# Side-chain swaps in a nanobody against a lipocalin-like protein

The target was a lipocalin-like domain-containing protein from Flavobacteriales.

Target sequence: MKYLTTLIVLLVLNTDSNFDYKKLIGTWSRKSIANTKDTGVFIFKSDSTASFEVRKANTDNLIAGMTGPYSILKSKGILKVTMLGKEKTFKIIKLSQDTLTFTNVTENKEAQTFVRSK

Starting nanobody, numbered sequentially along the chain: QLQLVETGGGLVKPGGSLRLSCVVSGFLLSSFAMAWVRQAPGKELEWVSSIESFGGFTYYEDSVKGRFTISTDNAKNTLYLQMSSLKPEDTAVYYCARLDFKDFDELIIHWGQGTQVTVSS

Computed backbone of the complex, before any changes:
Amino acid sequence: MKYLTTLIVLLVLNTDSNFDYKKLIGTWSRKSIANTKDTGVFIFKSDSTASFEVRKANTDNLIAGMTGPYSILKSKGILKVTMLGKEKTFKIIKLSQDTLTFTNVTENKEAQTFVRSK
Amino acid sequence: QLQLVETGGGLVKPGGSLRLSCVVSGFLLSSFAMAWVRQAPGKELEWVSSIESFGGFTYYEDSVKGRFTISTDNAKNTLYLQMSSLKPEDTAVYYCARLDFKDFDELIIHWGQGTQVTVSS
Repeated sequence: MKYLTTLIVLLVLNTDSNFDYKKLIGTWSRKSIANTKDTGVFIFKSDSTASFEVRKANTDNLIAGMTGPYSILKSKGILKVTMLGKEKTFKIIKLSQDTLTFTNVTENKEAQTFVRSK
Repeated sequence: QLQLVETGGGLVKPGGSLRLSCVVSGFLLSSFAMAWVRQAPGKELEWVSSIESFGGFTYYEDSVKGRFTISTDNAKNTLYLQMSSLKPEDTAVYYCARLDFKDFDELIIHWGQGTQVTVSS
């Protein structure tokens, strides 16, 4: 009983940051950002740059965008993104082929979930 | 203390040109993404163009591509919109806007007072 309970806890803890970070590369979208129907789009490139775009609902029309460097502390699943001179730090909760979920580490906010585009 | 003041609007004939200016104070223009947004009579706000100060990327709504150019002069804390080949459908109040993306979850927009552009024969 004790060893089984200990093993279950260790297995659960061991999955919190053990992701295939190559899967971060690509384009990710999330609908209904900022109390709007518009789409937020994250793009992560292999050259360590990221872009964030806002696009009109149900179109490819770009409304606004920004670009900046990102980094990952893989041992802790920490994603840092710097845009417009402001660094934001997130904890990656899920990273699969189709789903990216992260939360802000300095604020008690709900996690954001993006789905892979194309 | 934050202010955005648009100037340069007016009446122009189709095919003409205007340059809009937005003088900002209370913040460094180079530290923010900036945009031009317009509202034609009886219509919703329409995004026209934006510029990202870091990296200098520009974005244009399809109907103004090739006719409008967004630019900045950081030394003067001034945003510009150079408009050419103007059409009657460009008639609107044009607003300068500062974009503040909070944690990629919220977009806050700070608006200027607007300047009227009228394209009429």

All structures and binding outcomes here were computed, with no affinity measurements behind them.

Variant 1. The swap D103F, in the binder's CDR3, replaced an aspartate that formed salt bridges with target Lys88 and Lys109, hydrogen-bonded to Asn104 and Gln112, and lay near Glu107. The calculation disfavored it and found no reliable binding arrangement. A phenyl ring probably suited this charged, polar patch poorly, and the starting sequence remained the working design.

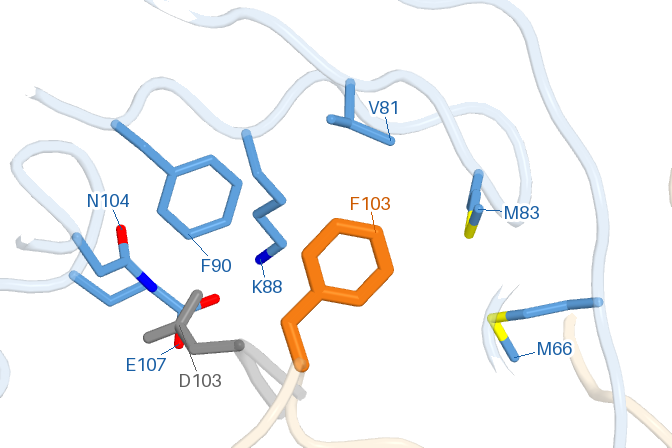
D103F near target Lys88, Asn104 and Glu107, with the old side chain gray, the new one orange and target residues blue. Throughout, dashed lines are the polar contacts of just the one model drawn; only those that persist from model to model count as bonds in the text.

Variant 2. D105A removed a CDR3 carboxylate that paired with target Arg30; the residue also touched Gln112 and shared a backbone hydrogen bond with Ala34. The modelled interaction was essentially unchanged, and the swap was not kept. Ala105 still touched target Gln112 and now hydrogen-bonded to it through its backbone, while binder Phe54 reached target Leu84 and Gly85. Either the lost bonds mattered little or the new contacts offset them.

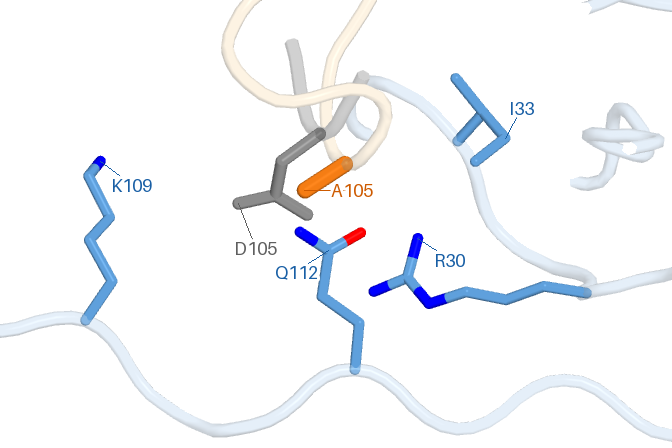
D105A beside target Arg30, Ile33 and Gln112.

Variant 3. F32Y in CDR1 and F54Y in CDR2 each added a hydroxyl. Binder Phe32 had only grazed target Leu84, and Phe54 had no lasting contact. The calculation favored the pair, which entered the working design. Tyr32 remained peripheral, whereas Tyr54 lay against target Leu84 and Gly85. Covering that loop may have helped, but this variant could not separate the two swaps.

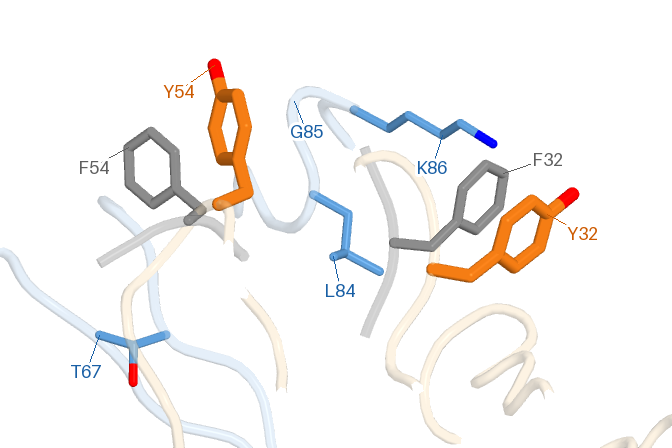
F32Y and F54Y with target Leu84, Gly85 and Lys86.

Variant 4. S30I changed a CDR1 serine that skimmed target Leu84, and E52D shortened a CDR2 glutamate resting on target Met66 and Leu84. The modelled interaction got stronger, and both were carried forward. Ile30 stayed marginal. Asp52 kept the packing and hydrogen-bonded to the backbone of target Thr67, as Glu52 had in the starting design. Binder Ser31 gained a backbone hydrogen bond to target Lys86, and binder Phe57 met target Met66. The shorter acid perhaps let the loops settle closer, though neither swap was tested alone.

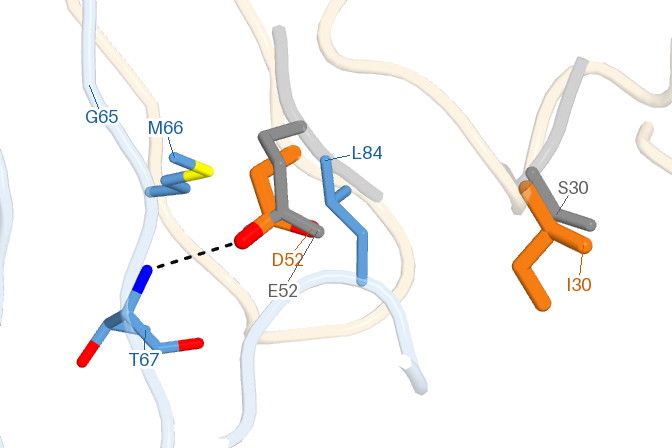
S30I and E52D with target Met66, Thr67 and Leu84.

Variant 5. F57D and F101N replaced two binder rings with small polar groups. Phe57 in CDR2 had covered target Leu62, Ala64, Gly65 and Met66, and Phe101 in CDR3 had touched target Phe52, Val54, Ala64 and Met66. This variant was strongly disfavored by the calculation and was dropped. No dependable complex emerged, probably because aspartate and asparagine could not cover such a broad, mostly nonpolar surface.

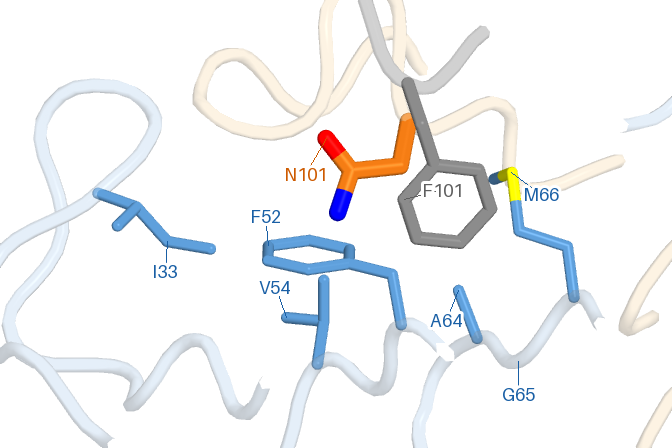
F101N among target Phe52, Val54, Ala64 and Met66.

Variant 6. F104Y altered the CDR3 ring that sat in a pocket formed by target Phe42, Phe52, Met66, Val81, Met83, Lys88 and Phe90. The modelled interaction strengthened, so Tyr104 joined the working design. It touched the same residues, preserving the aromatic fit against these strands. No hydrogen bond appeared for the hydroxyl, and the contacts did not explain the gain.

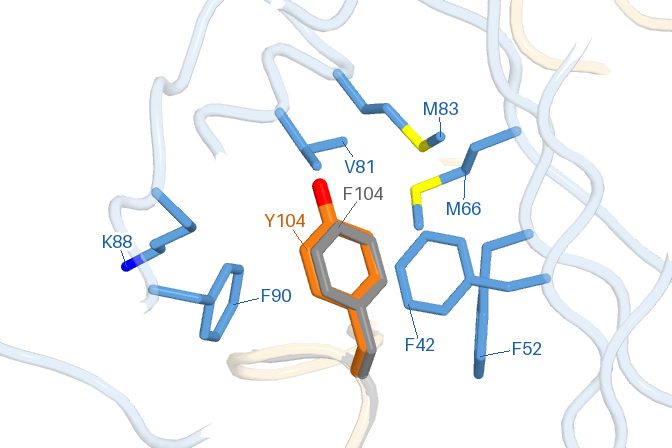
F104Y among target Phe42, Phe52, Met83, Lys88 and Phe90.

Variant 7. Y54R replaced the binder ring lying on target Leu84 and Gly85, while L107P changed a CDR3 leucine that brushed target Ile33 and Val54. The modelled interaction got weaker, and neither was kept. Arg54 touched only Gly85, and Pro107 made no lasting contact. Binder Tyr59 also lost target Ile63, and binder Asp105 lost target Ala34 and Gln112. Proline may have bent CDR3 out of position, or the missing ring may have loosened CDR2.

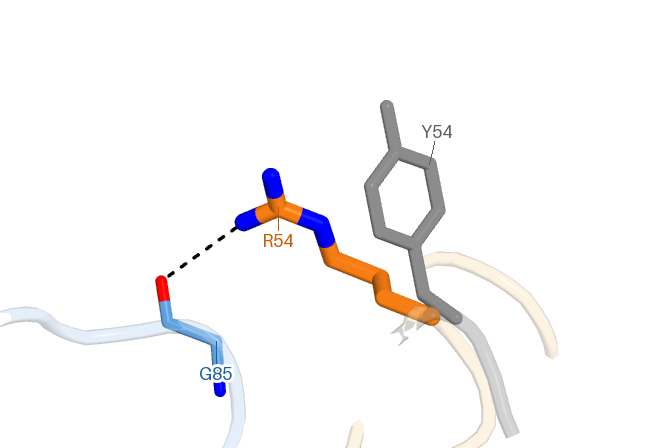
Y54R beside target Gly85, with the old binder laid onto the new pose.

Variant 8. Y104D put an acid in place of the binder's pocket-filling tyrosine, and D105I replaced the neighboring aspartate that contacted target Arg30, Ala34 and Gln112. The calculation disfavored this heavily and could not place the binder with confidence; both swaps were discarded. Since position 105 had tolerated alanine, the likelier cause was trading a ring for a charge in a hydrophobic pocket, although branched isoleucine could have added to the cost.

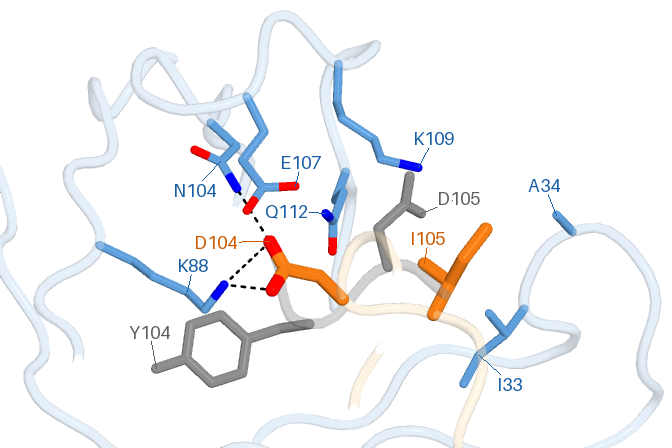
Y104D and D105I with target Ala34, Lys88, Glu107 and Gln112.

Variant 9. F57I exchanged the CDR2 ring spanning target Leu62, Ala64, Gly65 and Met66 for a branched aliphatic side chain. The modelled interaction became much weaker, so Phe57 stayed. Ile57 made only glancing contact with target Thr67, and binder Asp52 lost its packing against target Leu84. Hydrophobicity alone was apparently not enough here. Glycine leaves a strand's backbone exposed, and a flat ring could probably lie across it as isoleucine could not.

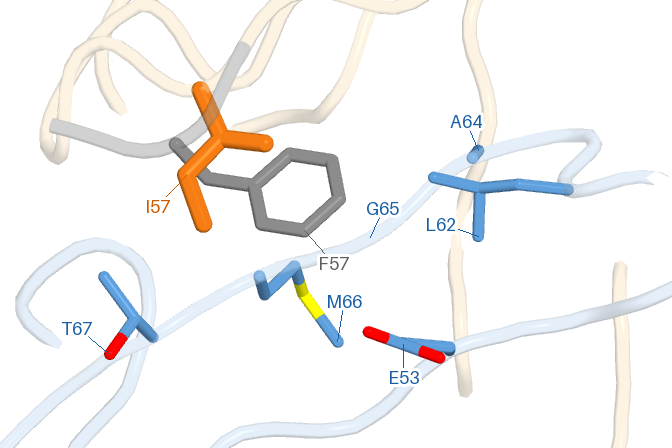
F57I with target Leu62, Ala64, Gly65, Met66 and Thr67.

Variant 10. F57Y added a hydroxyl to that same strand-covering ring, and Y104F removed one from the binder ring in the pocket. The pair was disfavored by the calculation and set aside. Tyr57 rested on target Thr67 instead of the broader patch, and Phe104 kept the pocket contacts except Val81. Binder Tyr59 gained target Gly65 but lost Ile63 and its hydrogen bond to Leu62. Undoing the favored F104Y probably contributed, so the cost of Tyr57 itself remained uncertain.

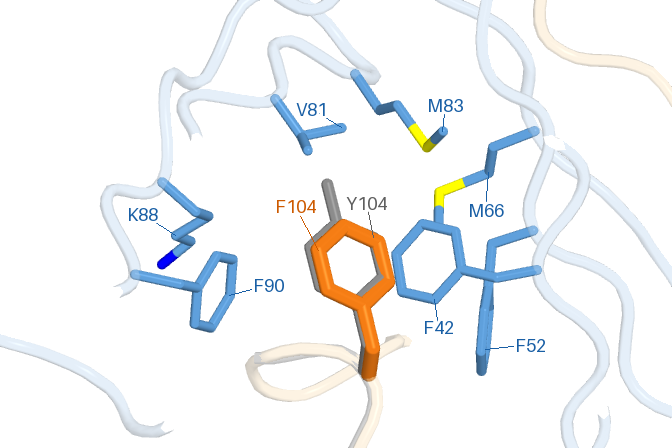
Y104F among target Phe42, Phe52, Val81 and Phe90.

Variant 11. Y54F took the hydroxyl off the CDR2 ring against target Leu84 and Gly85. The calculation showed no clear preference, and the working design retained Tyr54. Phe54 made the same contacts, suggesting that the ring did the work. This also hinted that F32Y had contributed in variant 3, although the surrounding sequence had changed since then.

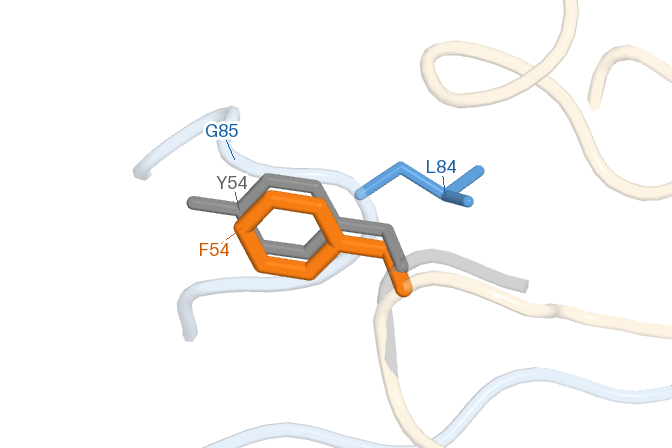
Y54F beside target Leu84 and Gly85.

Variant 12. F101K and I108L both fell in CDR3, where Phe101 touched target Phe52, Val54, Ala64 and Met66, and Ile108 had no persistent target partner. The modelled interaction weakened sharply, and neither swap was retained. There was no trustworthy bound structure to inspect. Lysine on a nonpolar patch was the more plausible cause, since burying an unpaired charge is costly, while I108L was a conservative change.

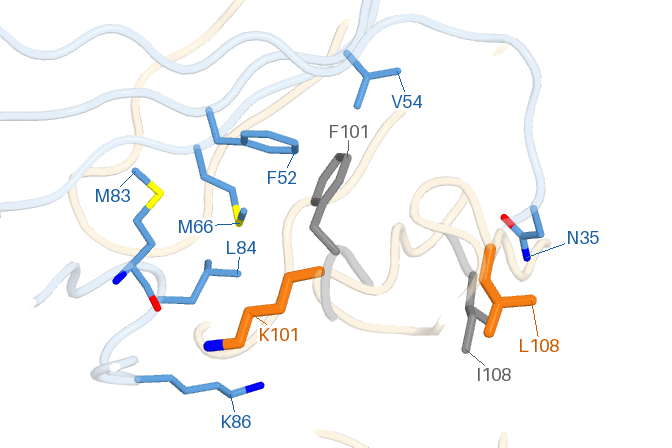
F101K and I108L laid onto the earlier design's pose, with target Phe52, Val54 and Met66.

Variant 13. T58I changed a CDR2 threonine with no regular target contact, and E106A trimmed a CDR3 glutamate that leaned on target Ala34. Favored by the calculation, this became the working design. Ile58 still made no lasting contact, and Ala106 only grazed target Ile33 and Ala34. Binder Phe57 extended to target Glu53, while binder Asp105 lost its salt bridge to target Arg30. These contacts offered no clear explanation; an indirect effect on loop shape or charge was possible.

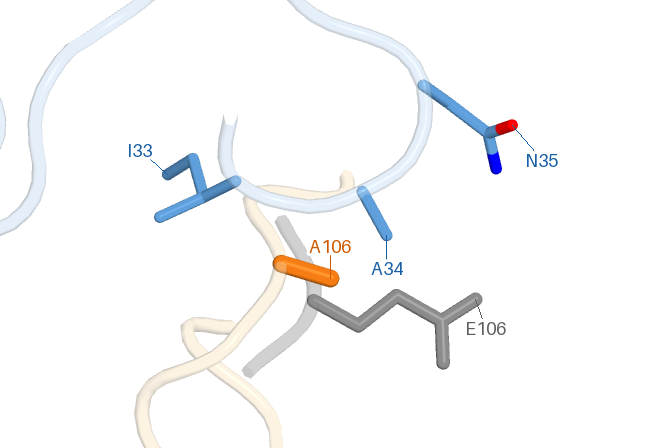
E106A beside target Ile33, Ala34 and Asn35.

Variant 14. Y104V shrank the binder residue that reached target Phe42, Phe52, Phe90 and the rest of the pocket. A far weaker modelled interaction resulted, and Tyr104 was retained. Val104 touched only target Lys88, and the binder shifted, with its Ser50 losing target Ala64 and its Phe57 leaving target Glu53 and Leu62 for Thr67. Binder Tyr59 picked up target Glu53. Valine was presumably too short to fill the pocket and anchor the binder.

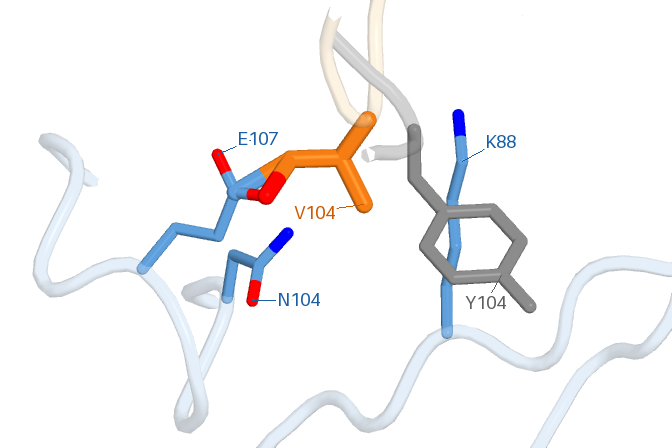
Y104V with target Lys88, Asn104 and Glu107, the old binder laid onto the new pose.

Variant 15. D52R and Y54R placed two arginines in CDR2. Asp52 had touched target Met66 and Leu84 and hydrogen-bonded to the Thr67 backbone, while Tyr54 had covered target Leu84 and Gly85. The calculation strongly disfavored the pair, which gave no credible complex and was dropped. Arginine's side chain could not accept a hydrogen bond as aspartate's did, and two bulky positive groups may also have crowded the site.

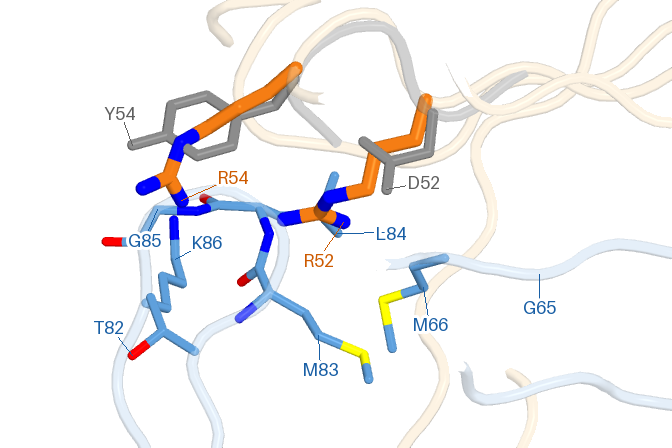
D52R and Y54R laid onto the earlier design's pose, with target Met66, Leu84, Gly85 and Lys86.

Variant 16. F57D was combined with D103S. Binder Phe57 had spanned target Glu53, Leu62 and Ala64 through Met66, and binder Asp103 had formed a salt bridge with target Lys88 and a backbone hydrogen bond to Gln112. The modelled interaction got much weaker, leaving the working design unchanged. The binder's placement became uncertain. Losing the ring could have sufficed, given variant 9, but the missing salt bridge may have mattered too.

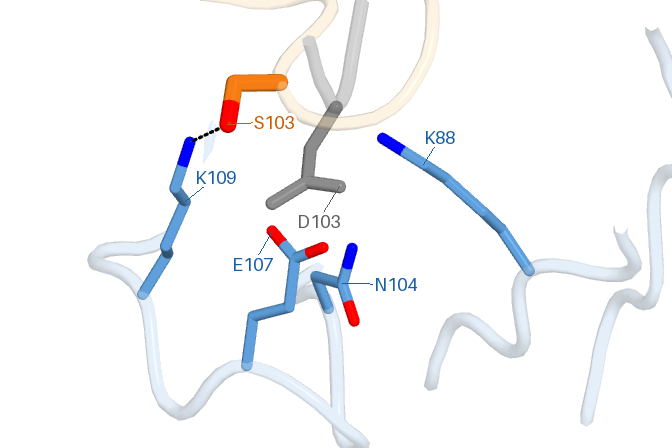
D103S near target Lys88, Asn104, Glu107 and Lys109.

Variant 17. D52L replaced the CDR2 acid bonded to the backbone of target Thr67, and A106L enlarged the CDR3 alanine that skimmed target Ile33 and Ala34. The pair was heavily disfavored by the calculation and was not adopted. No reliable binding mode was found. Leucine resembles aspartate in shape but lacks its hydrogen-bonding oxygens, which may have explained the loss, although added bulk at position 106 could not be excluded.

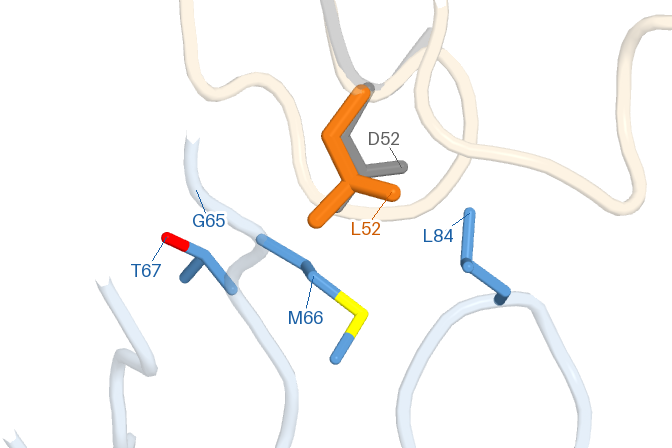
D52L laid onto the earlier design's pose, with target Met66, Thr67 and Leu84.

The best design overall was variant 13, carrying S30I, F32Y, E52D, F54Y, T58I, F104Y and E106A. Its modelled interaction was far stronger than that of the start, and its interface was predicted with moderate confidence.

Final sequence: QLQLVETGGGLVKPGGSLRLSCVVSGFLLISYAMAWVRQAPGKELEWVSSIDSYGGFIYYEDSVKGRFTISTDNAKNTLYLQMSSLKPEDTAVYYCARLDFKDYDALIIHWGQGTQVTVSS

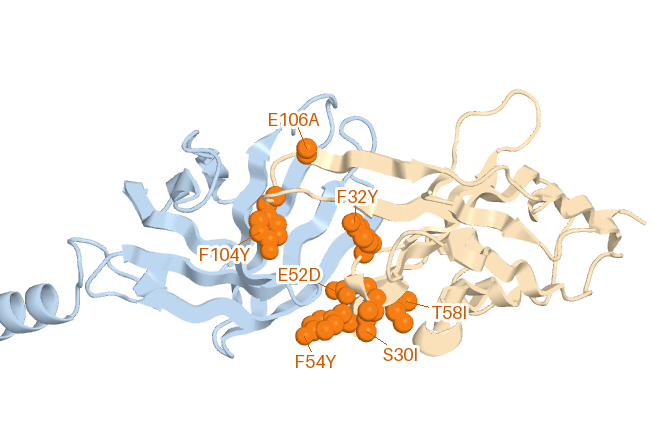
The final complex, with the target pale blue, the binder pale orange and side chains that differ from the start as orange spheres.

Against this target, the predictions favored a binder built around three aromatic side chains. Position 104 needed a large ring for the hydrophobic pocket, with tyrosine preferred to phenylalanine and valine far behind. Position 57 did best with phenylalanine across target Leu62 and Ala64 through Met66. Binder Phe101 covered target Phe52 and Val54 and also appeared important, though it was changed only alongside other swaps.

Around that core, the predictions favored short acids at binder position 52, facing the backbone of target Thr67, and at 103, facing target Lys88. Either phenylalanine or tyrosine served at binder position 54, and the salt bridge from 105 appeared dispensable. Binder Trp47, Ser50 and Tyr59 contacted the target stretch from Leu62 to Ala64 but were never varied. The changes to avoid, by these calculations, were small or charged residues in place of the three central rings and phenylalanine at 103. Paired swaps also cautioned against arginine or leucine at 52, arginine at 54 and proline at 107.